The target was a winged helix-turn-helix transcriptional regulator from Brucella, possibly just one domain of the protein.

Target sequence: MTIHHNYSELNENALSTARFLVGFANPTRLRILSRLLDGECSVGDMAEWLNISQSALSQHLAKLRELQLVATRRHRQTIFYSAASPHIELLLSTLNGLRLPKADIQDINIGAYPRHA

The binder was an antibody Fv, with each chain numbered sequentially rather than by an antibody convention.

Starting sequences: VH: DVQLQESGPSLVKPSQTLSLTCSVTGDSITRGYWSWIRKFPGNRLEYMGYVRSNGRTYYNPSLKSRISITRDTSKNQYYLDLNSVTTEDTATYYCANLRRNYWGQGTLVTVSA VL: DIVLTQSPATLSVTPGNSVSLSCRASQSIELFLHWYQQKSHESPRLLIKYVFQSESGIPSRFRGRGRGTRFRLSINSVETEDFGMYFCQQRDLKTATFGGGTKLEIK

The two are predicted to dock like this:
Amino acid sequence: MTIHHNYSELNENALSTARFLVGFANPTRLRILSRLLDGECSVGDMAEWLNISQSALSQHLAKLRELQLVATRRHRQTIFYSAASPHIELLLSTLNGLRLPKADIQDINIGAYPRHA
Amino acid sequence: DVQLQESGPSLVKPSQTLSLTCSVTGDSITRGYWSWIRKFPGNRLEYMGYVRSNGRTYYNPSLKSRISITRDTSKNQYYLDLNSVTTEDTATYYCANLRRNYWGQGTLVTVSA
Amino acid sequence: DIVLTQSPATLSVTPGNSVSLSCRASQSIELFLHWYQQKSHESPRLLIKYVFQSESGIPSRFRGRGRGTRFRLSINSVETEDFGMYFCQQRDLKTATFGGGTKLEIK
Repeated sequence: MTIHHNYSELNENALSTARFLVGFANPTRLRILSRLLDGECSVGDMAEWLNISQSALSQHLAKLRELQLVATRRHRQTIFYSAASPHIELLLSTLNGLRLPKADIQDINIGAYPRHA
Repeated sequence: DVQLQESGPSLVKPSQTLSLTCSVTGDSITRGYWSWIRKFPGNRLEYMGYVRSNGRTYYNPSLKSRISITRDTSKNQYYLDLNSVTTEDTATYYCANLRRNYWGQGTLVTVSA
Repeated sequence: DIVLTQSPATLSVTPGNSVSLSCRASQSIELFLHWYQQKSHESPRLLIKYVFQSESGIPSRFRGRGRGTRFRLSINSVETEDFGMYFCQQRDLKTATFGGGTKLEIK
């Protein structure tokens, strides 16, 4: 016998769920979160890996901090970021299993990364 | 292709230190969580702990006073040291990276006089 | 500390029949439960991650369900290659714990 569930819990938590998803609704932030699953990363190393300015990276990291998806640790003049939610890997694993239509680069005005990232 | 390979003695005497090496090829240990797991003769699995890319560790509380997990990034290896072994430490030892689903083939270590 | 209790300890089945293996957590672990198979002389093989997400290359006859504290692994129409040990595992950012295992053996 199959029990059908409506989405009443999701509906009651829609604002929190939407805020959580904002953290993932960006190609740069998806890459940041995926990298942080492998351990902490300094801002400088992350900017170099993503091949973007530290100013651009700072905006993404600020959003992720606001959403409580990342945590910081200071050592002298260096700030390290780490993943702060176990739900990051769960969601990324779920998304990685989807067969989404490929995005046209022309349809997405994002910082497409150079090939030598 | 990523490969993890355990190496070390197959026989250790009681009260000695069990020392194993995990050699990693095809990926770098400078990122991720690098673990040791063991399987006892009764087929029970025990998670022993990990070392992270920055050298920080987690150890199973049941082993905390006896276990040390370290790494050498220049050799792309990480290590298990288990002190003061007894016959109850007889097991097959695996190195693994659980999130990336990497497993070594395992090495049987027998603790016997 | 989280304890995972698997039952039954041994499950005897004739190939072609279906089985269900149980894993219970001592406290809620949401969906952070994974299933492994281990055959004799082999490394553990990840079957199912996050309760119901099949790992690449795993036959569809393996299905997971549950949330919170009660989890099950179903194997529809067991094949001869399926015999061996099955472990549930809880894992988060900091820790991992295995259940005691269920031995699936030929009846």

The site had two neighbouring parts. The heavy chain faced a helix bearing target Arg35, Leu37 and Asp38, the following loop at Gly39 and Glu40, and Arg73 on a nearby strand. The light chain lay mainly along the helical stretch from target Pro86 to Thr94. Nothing was measured in the laboratory: every structure and outcome here was computed. Each design was compared with the parent, the best design up to that point.

The first design changed light Gln53 to Met in CDR-L2 and light Leu93 to Phe in CDR-L3, and predicted binding was weaker. Gln53 had hydrogen-bonded to target Ser93 and Thr94, whereas Met only rested against them. Phe kept the leucine's contact with target Pro86 and added Ser85. Losing polar partners for two hydroxyls was a plausible cost, although the substitutions were not separated.

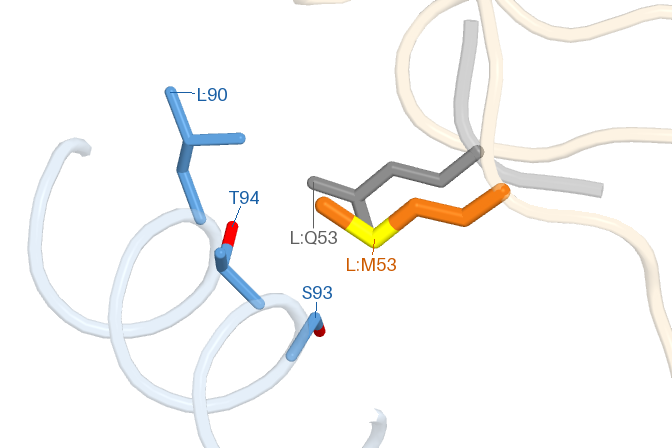
Light Gln53 to Met beside target Leu90, Ser93 and Thr94, with the old side chain gray, the new one orange and target residues blue. These views use one predicted model apiece and draw its polar contacts as dashes; some don't hold up in repeat predictions, and the text doesn't count them.

Heavy Arg99 to Lys in CDR-H3, with light Phe32 to Gln in CDR-L1, was predicted to diminish binding severely. Arg99 had formed a salt bridge with target Asp38 and lain against Leu37 and Glu89, while Phe32 had covered target Pro86, His87 and Leu90. The altered antibody could not be placed reliably, so its contacts were unknown. Lys retains the charge without the flat guanidinium group, and Gln replaces a hydrophobic ring with an amide; either could have mattered.

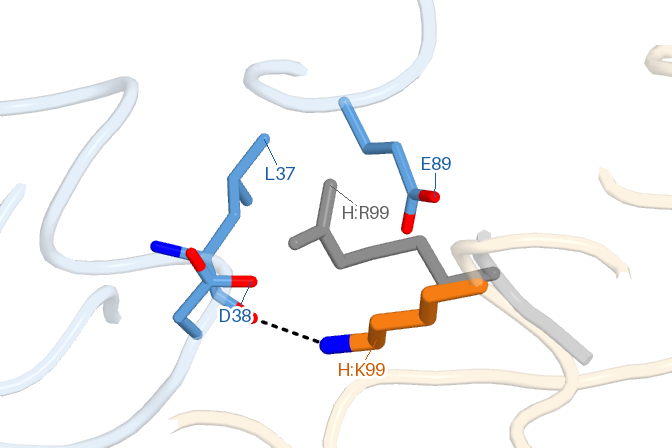
Heavy Arg99 to Lys, with target Leu37, Asp38 and Glu89.

Light Tyr50 to Phe, in CDR-L2, was predicted to boost binding. The ring still sat against target Glu89, Leu90 and Ser93, but the hydrogen bond to Glu89 disappeared with the hydroxyl. Perhaps that bond had not repaid the cost of stripping water from the hydroxyl, particularly as Glu89 already had a partner in light Arg91. This design became the parent.

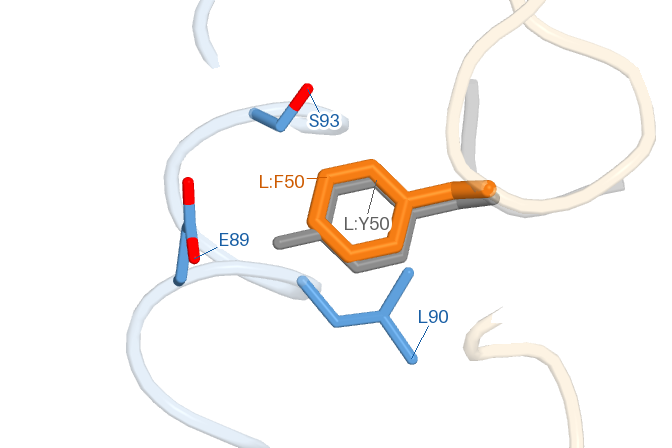
Light Tyr50 to Phe, with target Glu89, Leu90 and Ser93.

With light Phe50 to Trp and light Leu93 to Thr, the antibody was expected to be a weaker binder. Trp touched the same three target residues as Phe, so its bulk brought no new partner. Leu93 had only grazed target Ala83 and Ser85, and Thr only grazed Pro86. These contacts did not explain the decline.

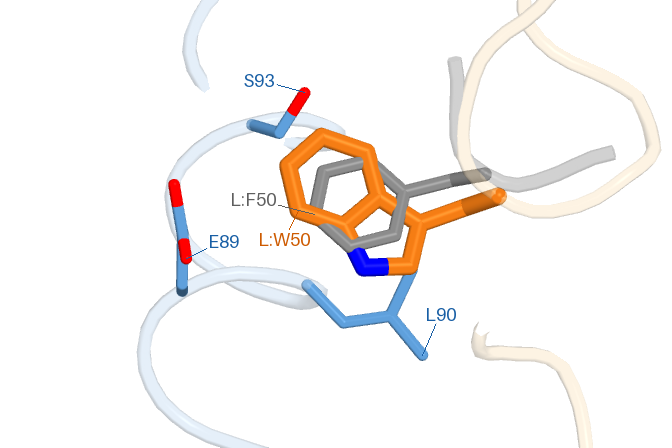
Light Phe50 to Trp, with target Glu89, Leu90 and Ser93.

Light Glu30 to Met and light Phe32 to Met, both in CDR-L1, were together expected to reduce affinity. Met30 stayed against target His87 but lost the glutamate's hydrogen bond. Met32 still met target Pro86, His87 and Leu90, though a flexible chain may cover proline and histidine less well than a flat ring does.

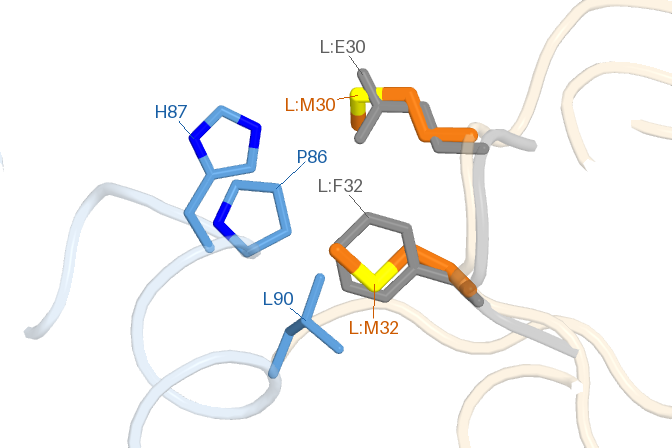
Light Phe32 to Met and light Glu30 to Met, with target Pro86, His87 and Leu90.

Heavy Arg56 to Asp in CDR-H2, combined with light Phe50 to Tyr, gave weaker predicted binding. Arg56 had sat near the like charge of target Arg73, but Asp formed no lasting contact in its place. Tyr50 regained its hydrogen bond to target Glu89, while light Arg91 lost its salt bridge to that residue and heavy Tyr33 left target Asp38 and Gly39. Since Tyr50 was already disfavored, the effect of Asp remained unclear.

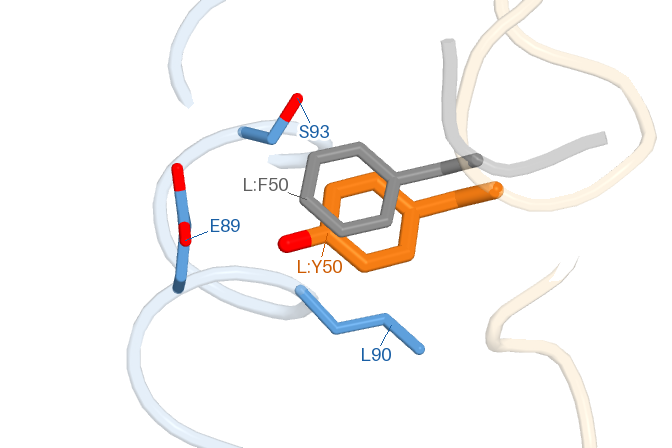
Light Phe50 to Tyr, with target Glu89, Leu90 and Ser93.

On its own, light Gln53 to His was predicted to be damaging. His hydrogen-bonded to target Thr94 and lay against it, but gave up both the bond and the packing with Ser93. Together with the earlier Met, this suggested that the flexible amide was useful because it could engage both hydroxyls.

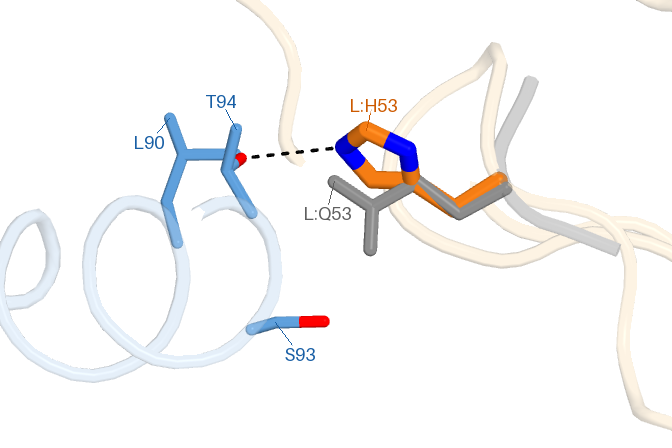
Light Gln53 to His, with target Leu90, Ser93 and Thr94.

Heavy Arg31 to Leu in CDR-H1 and heavy Ser53 to Asn in CDR-H2 were jointly expected to enhance affinity. Arg31 had lain against target Arg35 and Asp38, bringing two positive charges together; Leu kept the Arg35 contact without that repulsion. Ser53 had lacked a stable partner, whereas Asn reached target Gly39 and hydrogen-bonded to the backbone of Glu40, although heavy Tyr33 lost touch with Gly39. Either substitution could have supplied the gain, and both passed into the new parent.

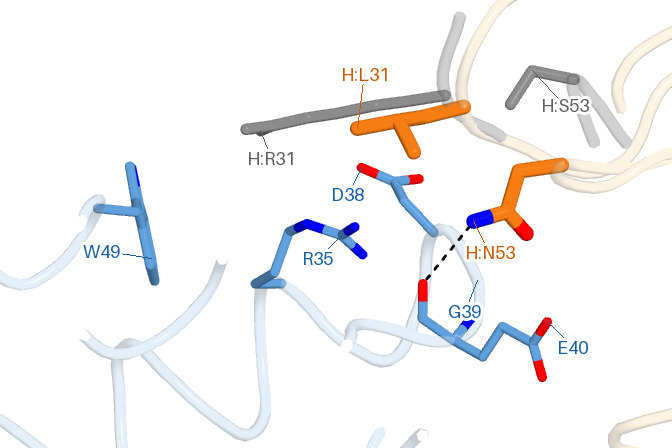
Heavy Arg31 to Leu and heavy Ser53 to Asn, with target Arg35, Asp38, Gly39, Glu40 and Trp49.

Light Phe52 to Asn, in CDR-L2, was predicted to be tolerated, with essentially no change. Neither side chain engaged the target consistently. A salt bridge between light framework Arg67 and target Glu9 disappeared without evident cost, and the parent was retained.

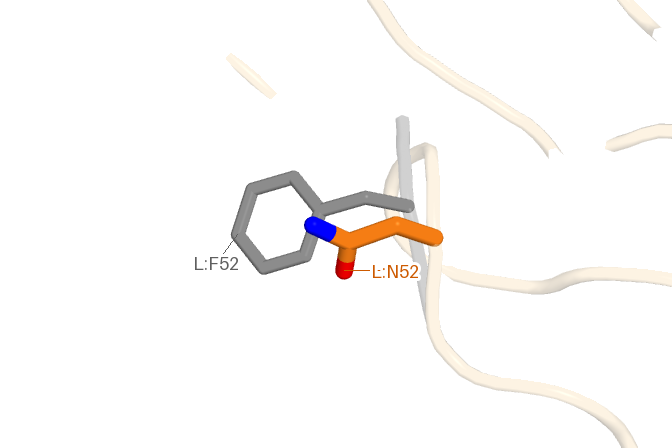
Light Phe52 to Asn, with no target residue close enough to be drawn.

Predicted binding was much weaker after heavy Asn53 to Arg. The longer side chain found a salt bridge with target Asp45 but abandoned Gly39 and the Glu40 backbone. Heavy Tyr33 regained Gly39, yet heavy Asn54 lost its hydrogen bond to Glu40, heavy Arg56 came off target Arg73, and light Leu93 left target Ala84. One new ion pair apparently could not replace a close fit against the loop.

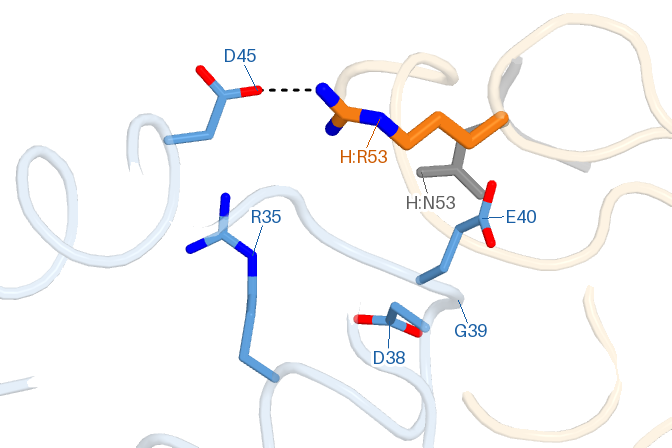
Heavy Asn53 to Arg, with target Arg35, Asp38, Gly39, Glu40 and Asp45.

Heavy Asn54 to Arg in CDR-H2, paired with light Phe50 to Tyr, was expected to reduce affinity sharply. Arg exchanged the asparagine's hydrogen bond to target Glu40 for a salt bridge and reached Phe80, but also approached the positive Arg73. Tyr50 again bonded to target Glu89, and light Leu93 lost Ala83 and Ala84. The hydroxyl probably contributed, and crowding of positive charge may have added to the loss.

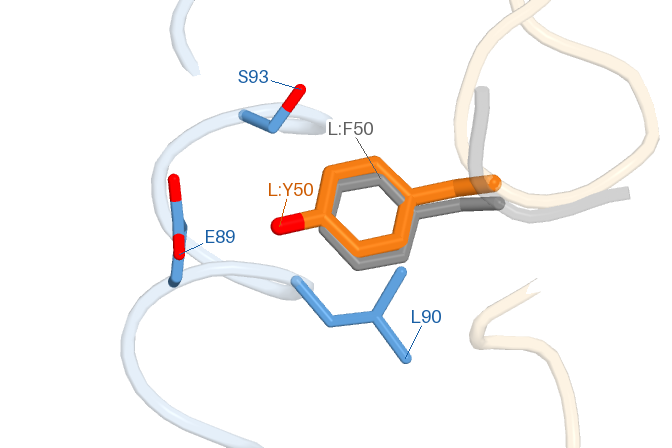
Light Phe50 to Tyr, with target Glu89, Leu90 and Ser93.

Light Leu93 to Met left predicted binding about the same. In this parent Leu ran along target Ala83 through Pro86, while Met touched only Ala83 and Pro86. The precise packing here seemed to matter little, and Leu stayed.

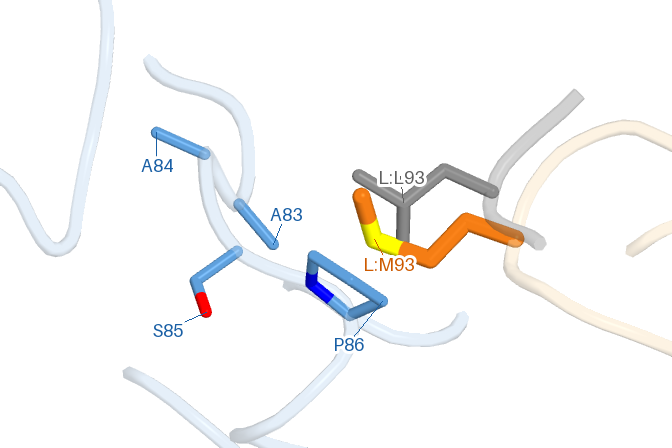
Light Leu93 to Met, with target Ala83, Ala84, Ser85 and Pro86.

Light Phe50 to Tyr with light Glu55 to Val, both in CDR-L2, was predicted to diminish binding. Position 55 had no persistent target contact with either side chain, and Tyr50 restored the hydrogen bond to target Glu89. The hydroxyl was the simplest explanation, though an indirect effect of Val could not be excluded.

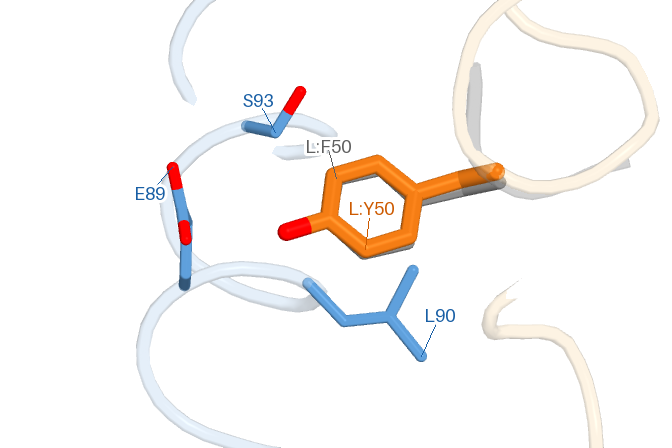
Light Phe50 to Tyr, with target Glu89, Leu90 and Ser93.

Heavy Asn54 to Lys was expected to make a weaker binder. Lys lay against target Phe80 but lost the hydrogen bond to Glu40 and formed no salt bridge, so it seemingly added charge without securing a partner. Light Leu93 also slipped away from target Ala84, Ser85 and Pro86.

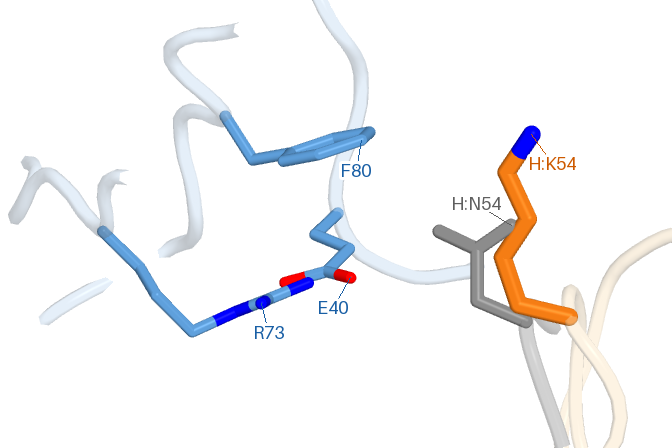
Heavy Asn54 to Lys, with target Glu40, Arg73 and Phe80.

For light Glu30 to Asp, predicted binding was weaker. Glu had hydrogen-bonded to target His87, which Asp, one methylene shorter, scarcely reached. The bridge from light Arg67 to target Glu9 was also lost, as were light Leu93's contacts with Ser85 and Pro86. Since Met had offered length without the bond, this position appeared to need both reach and a polar tip.

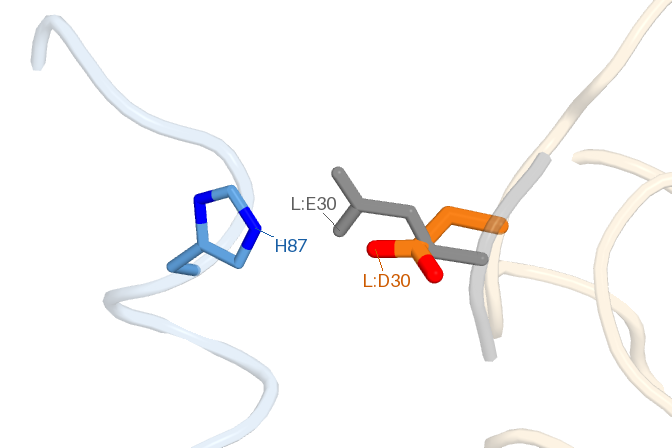
Light Glu30 to Asp, with target His87.

Heavy Arg52 to Asp and heavy Asn54 to Arg, both in CDR-H2, were predicted to be advantageous. Arg52 had only brushed target Gly39 and Glu40, and Asp made no regular contact. Arg54 replaced the hydrogen bond to Glu40 with a salt bridge and lay against Glu40 and Phe80, still near Arg73. Heavy Leu31 gained target Asp38, heavy Tyr33 regained Gly39, and light Leu93 moved from target residues 83–85 to Leu37. Asp52 may have offset the loop's positive charge enough to accommodate Arg54. However, the earlier Arg54 design had also carried light Tyr50, and Asp52 was never tried alone, so that remained an inference. The pair was carried forward.

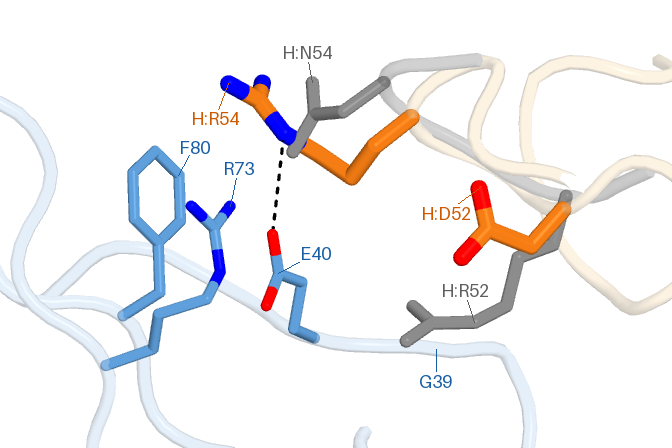
Heavy Asn54 to Arg and heavy Arg52 to Asp, with target Gly39, Glu40, Arg73 and Phe80.

Light Phe50 to Ile was predicted to be very damaging. Ile retained target Leu90 but lost Glu89 and Ser93, while light Gln53 stopped resting on Ser93 and heavy Arg56 on target Arg73. Hydrophobicity alone seemed insufficient, as the short, branched side chain could not span the helix like the ring.

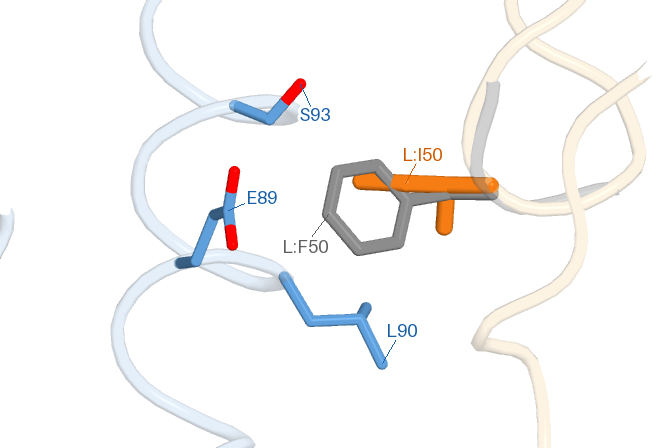
Light Phe50 to Ile, with target Glu89, Leu90 and Ser93.

Heavy Arg100 to Ile in CDR-H3, together with light Arg91 to Ser in CDR-L3, produced far weaker predicted binding. Their respective salt bridges to target Asp38 and Glu89 vanished, and neither replacement held a contact. Light Leu93 shifted from target Leu37 and Glu89 back to Ala83, Ser85 and Pro86. Removing partners from two carboxylates was the likely cause, though their separate shares were unknown.

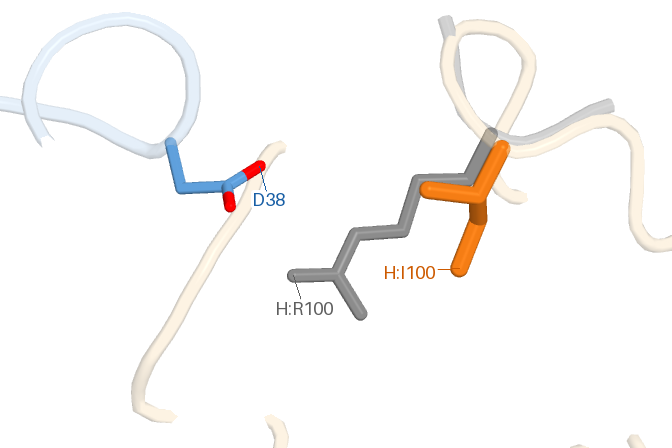
Heavy Arg100 to Ile, with target Asp38.

The best design overall carried heavy Arg31 to Leu, Arg52 to Asp, Ser53 to Asn and Asn54 to Arg, plus light Tyr50 to Phe. It was expected to be a much stronger binder than the starting antibody, and its interface was modelled with confidence.

Final sequences: VH: DVQLQESGPSLVKPSQTLSLTCSVTGDSITLGYWSWIRKFPGNRLEYMGYVDNRGRTYYNPSLKSRISITRDTSKNQYYLDLNSVTTEDTATYYCANLRRNYWGQGTLVTVSA VL: DIVLTQSPATLSVTPGNSVSLSCRASQSIELFLHWYQQKSHESPRLLIKFVFQSESGIPSRFRGRGRGTRFRLSINSVETEDFGMYFCQQRDLKTATFGGGTKLEIK

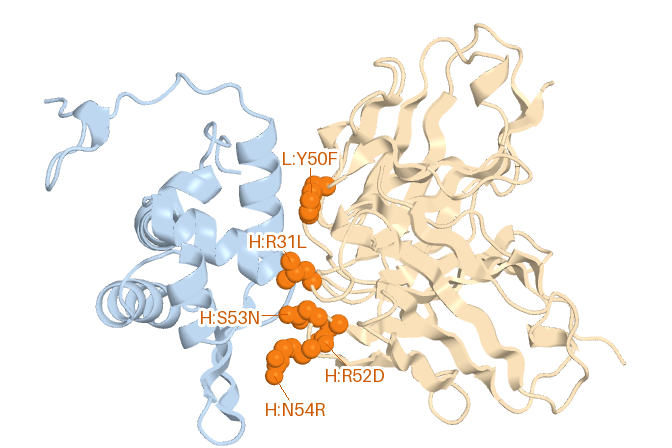
The whole final complex, with the target pale blue, the binder pale orange and side chains that differ from the start as orange spheres.

For this target, the predictions favored arginines facing the acidic residues: heavy Arg99 and Arg100 at Asp38, and light Arg91 at Glu89, although these were only altered in paired substitutions. Heavy Gly32 added a backbone hydrogen bond to Asp38. At the target's Gly39–Glu40 loop, they favored a compact amide at heavy 53 and Arg at heavy 54 accompanied by Asp52, with an uncharged Leu at heavy 31 beside target Arg35. Along the target helix, they favored Phe at light 50 and, less directly, at light 32, flanked by light Glu30 reaching His87 and light Gln53 bridging Ser93 and Thr94. Light 52 and 93 allowed some variation.

The predictions argued against Tyr or Ile at light 50, shortening light Glu30, replacing light Gln53 with His, and adding positive charge to CDR-H2 without compensation. An extra hydrogen bond or salt bridge did not by itself ensure stronger predicted binding; the fit of the side chain and the charges around it appeared to matter as well.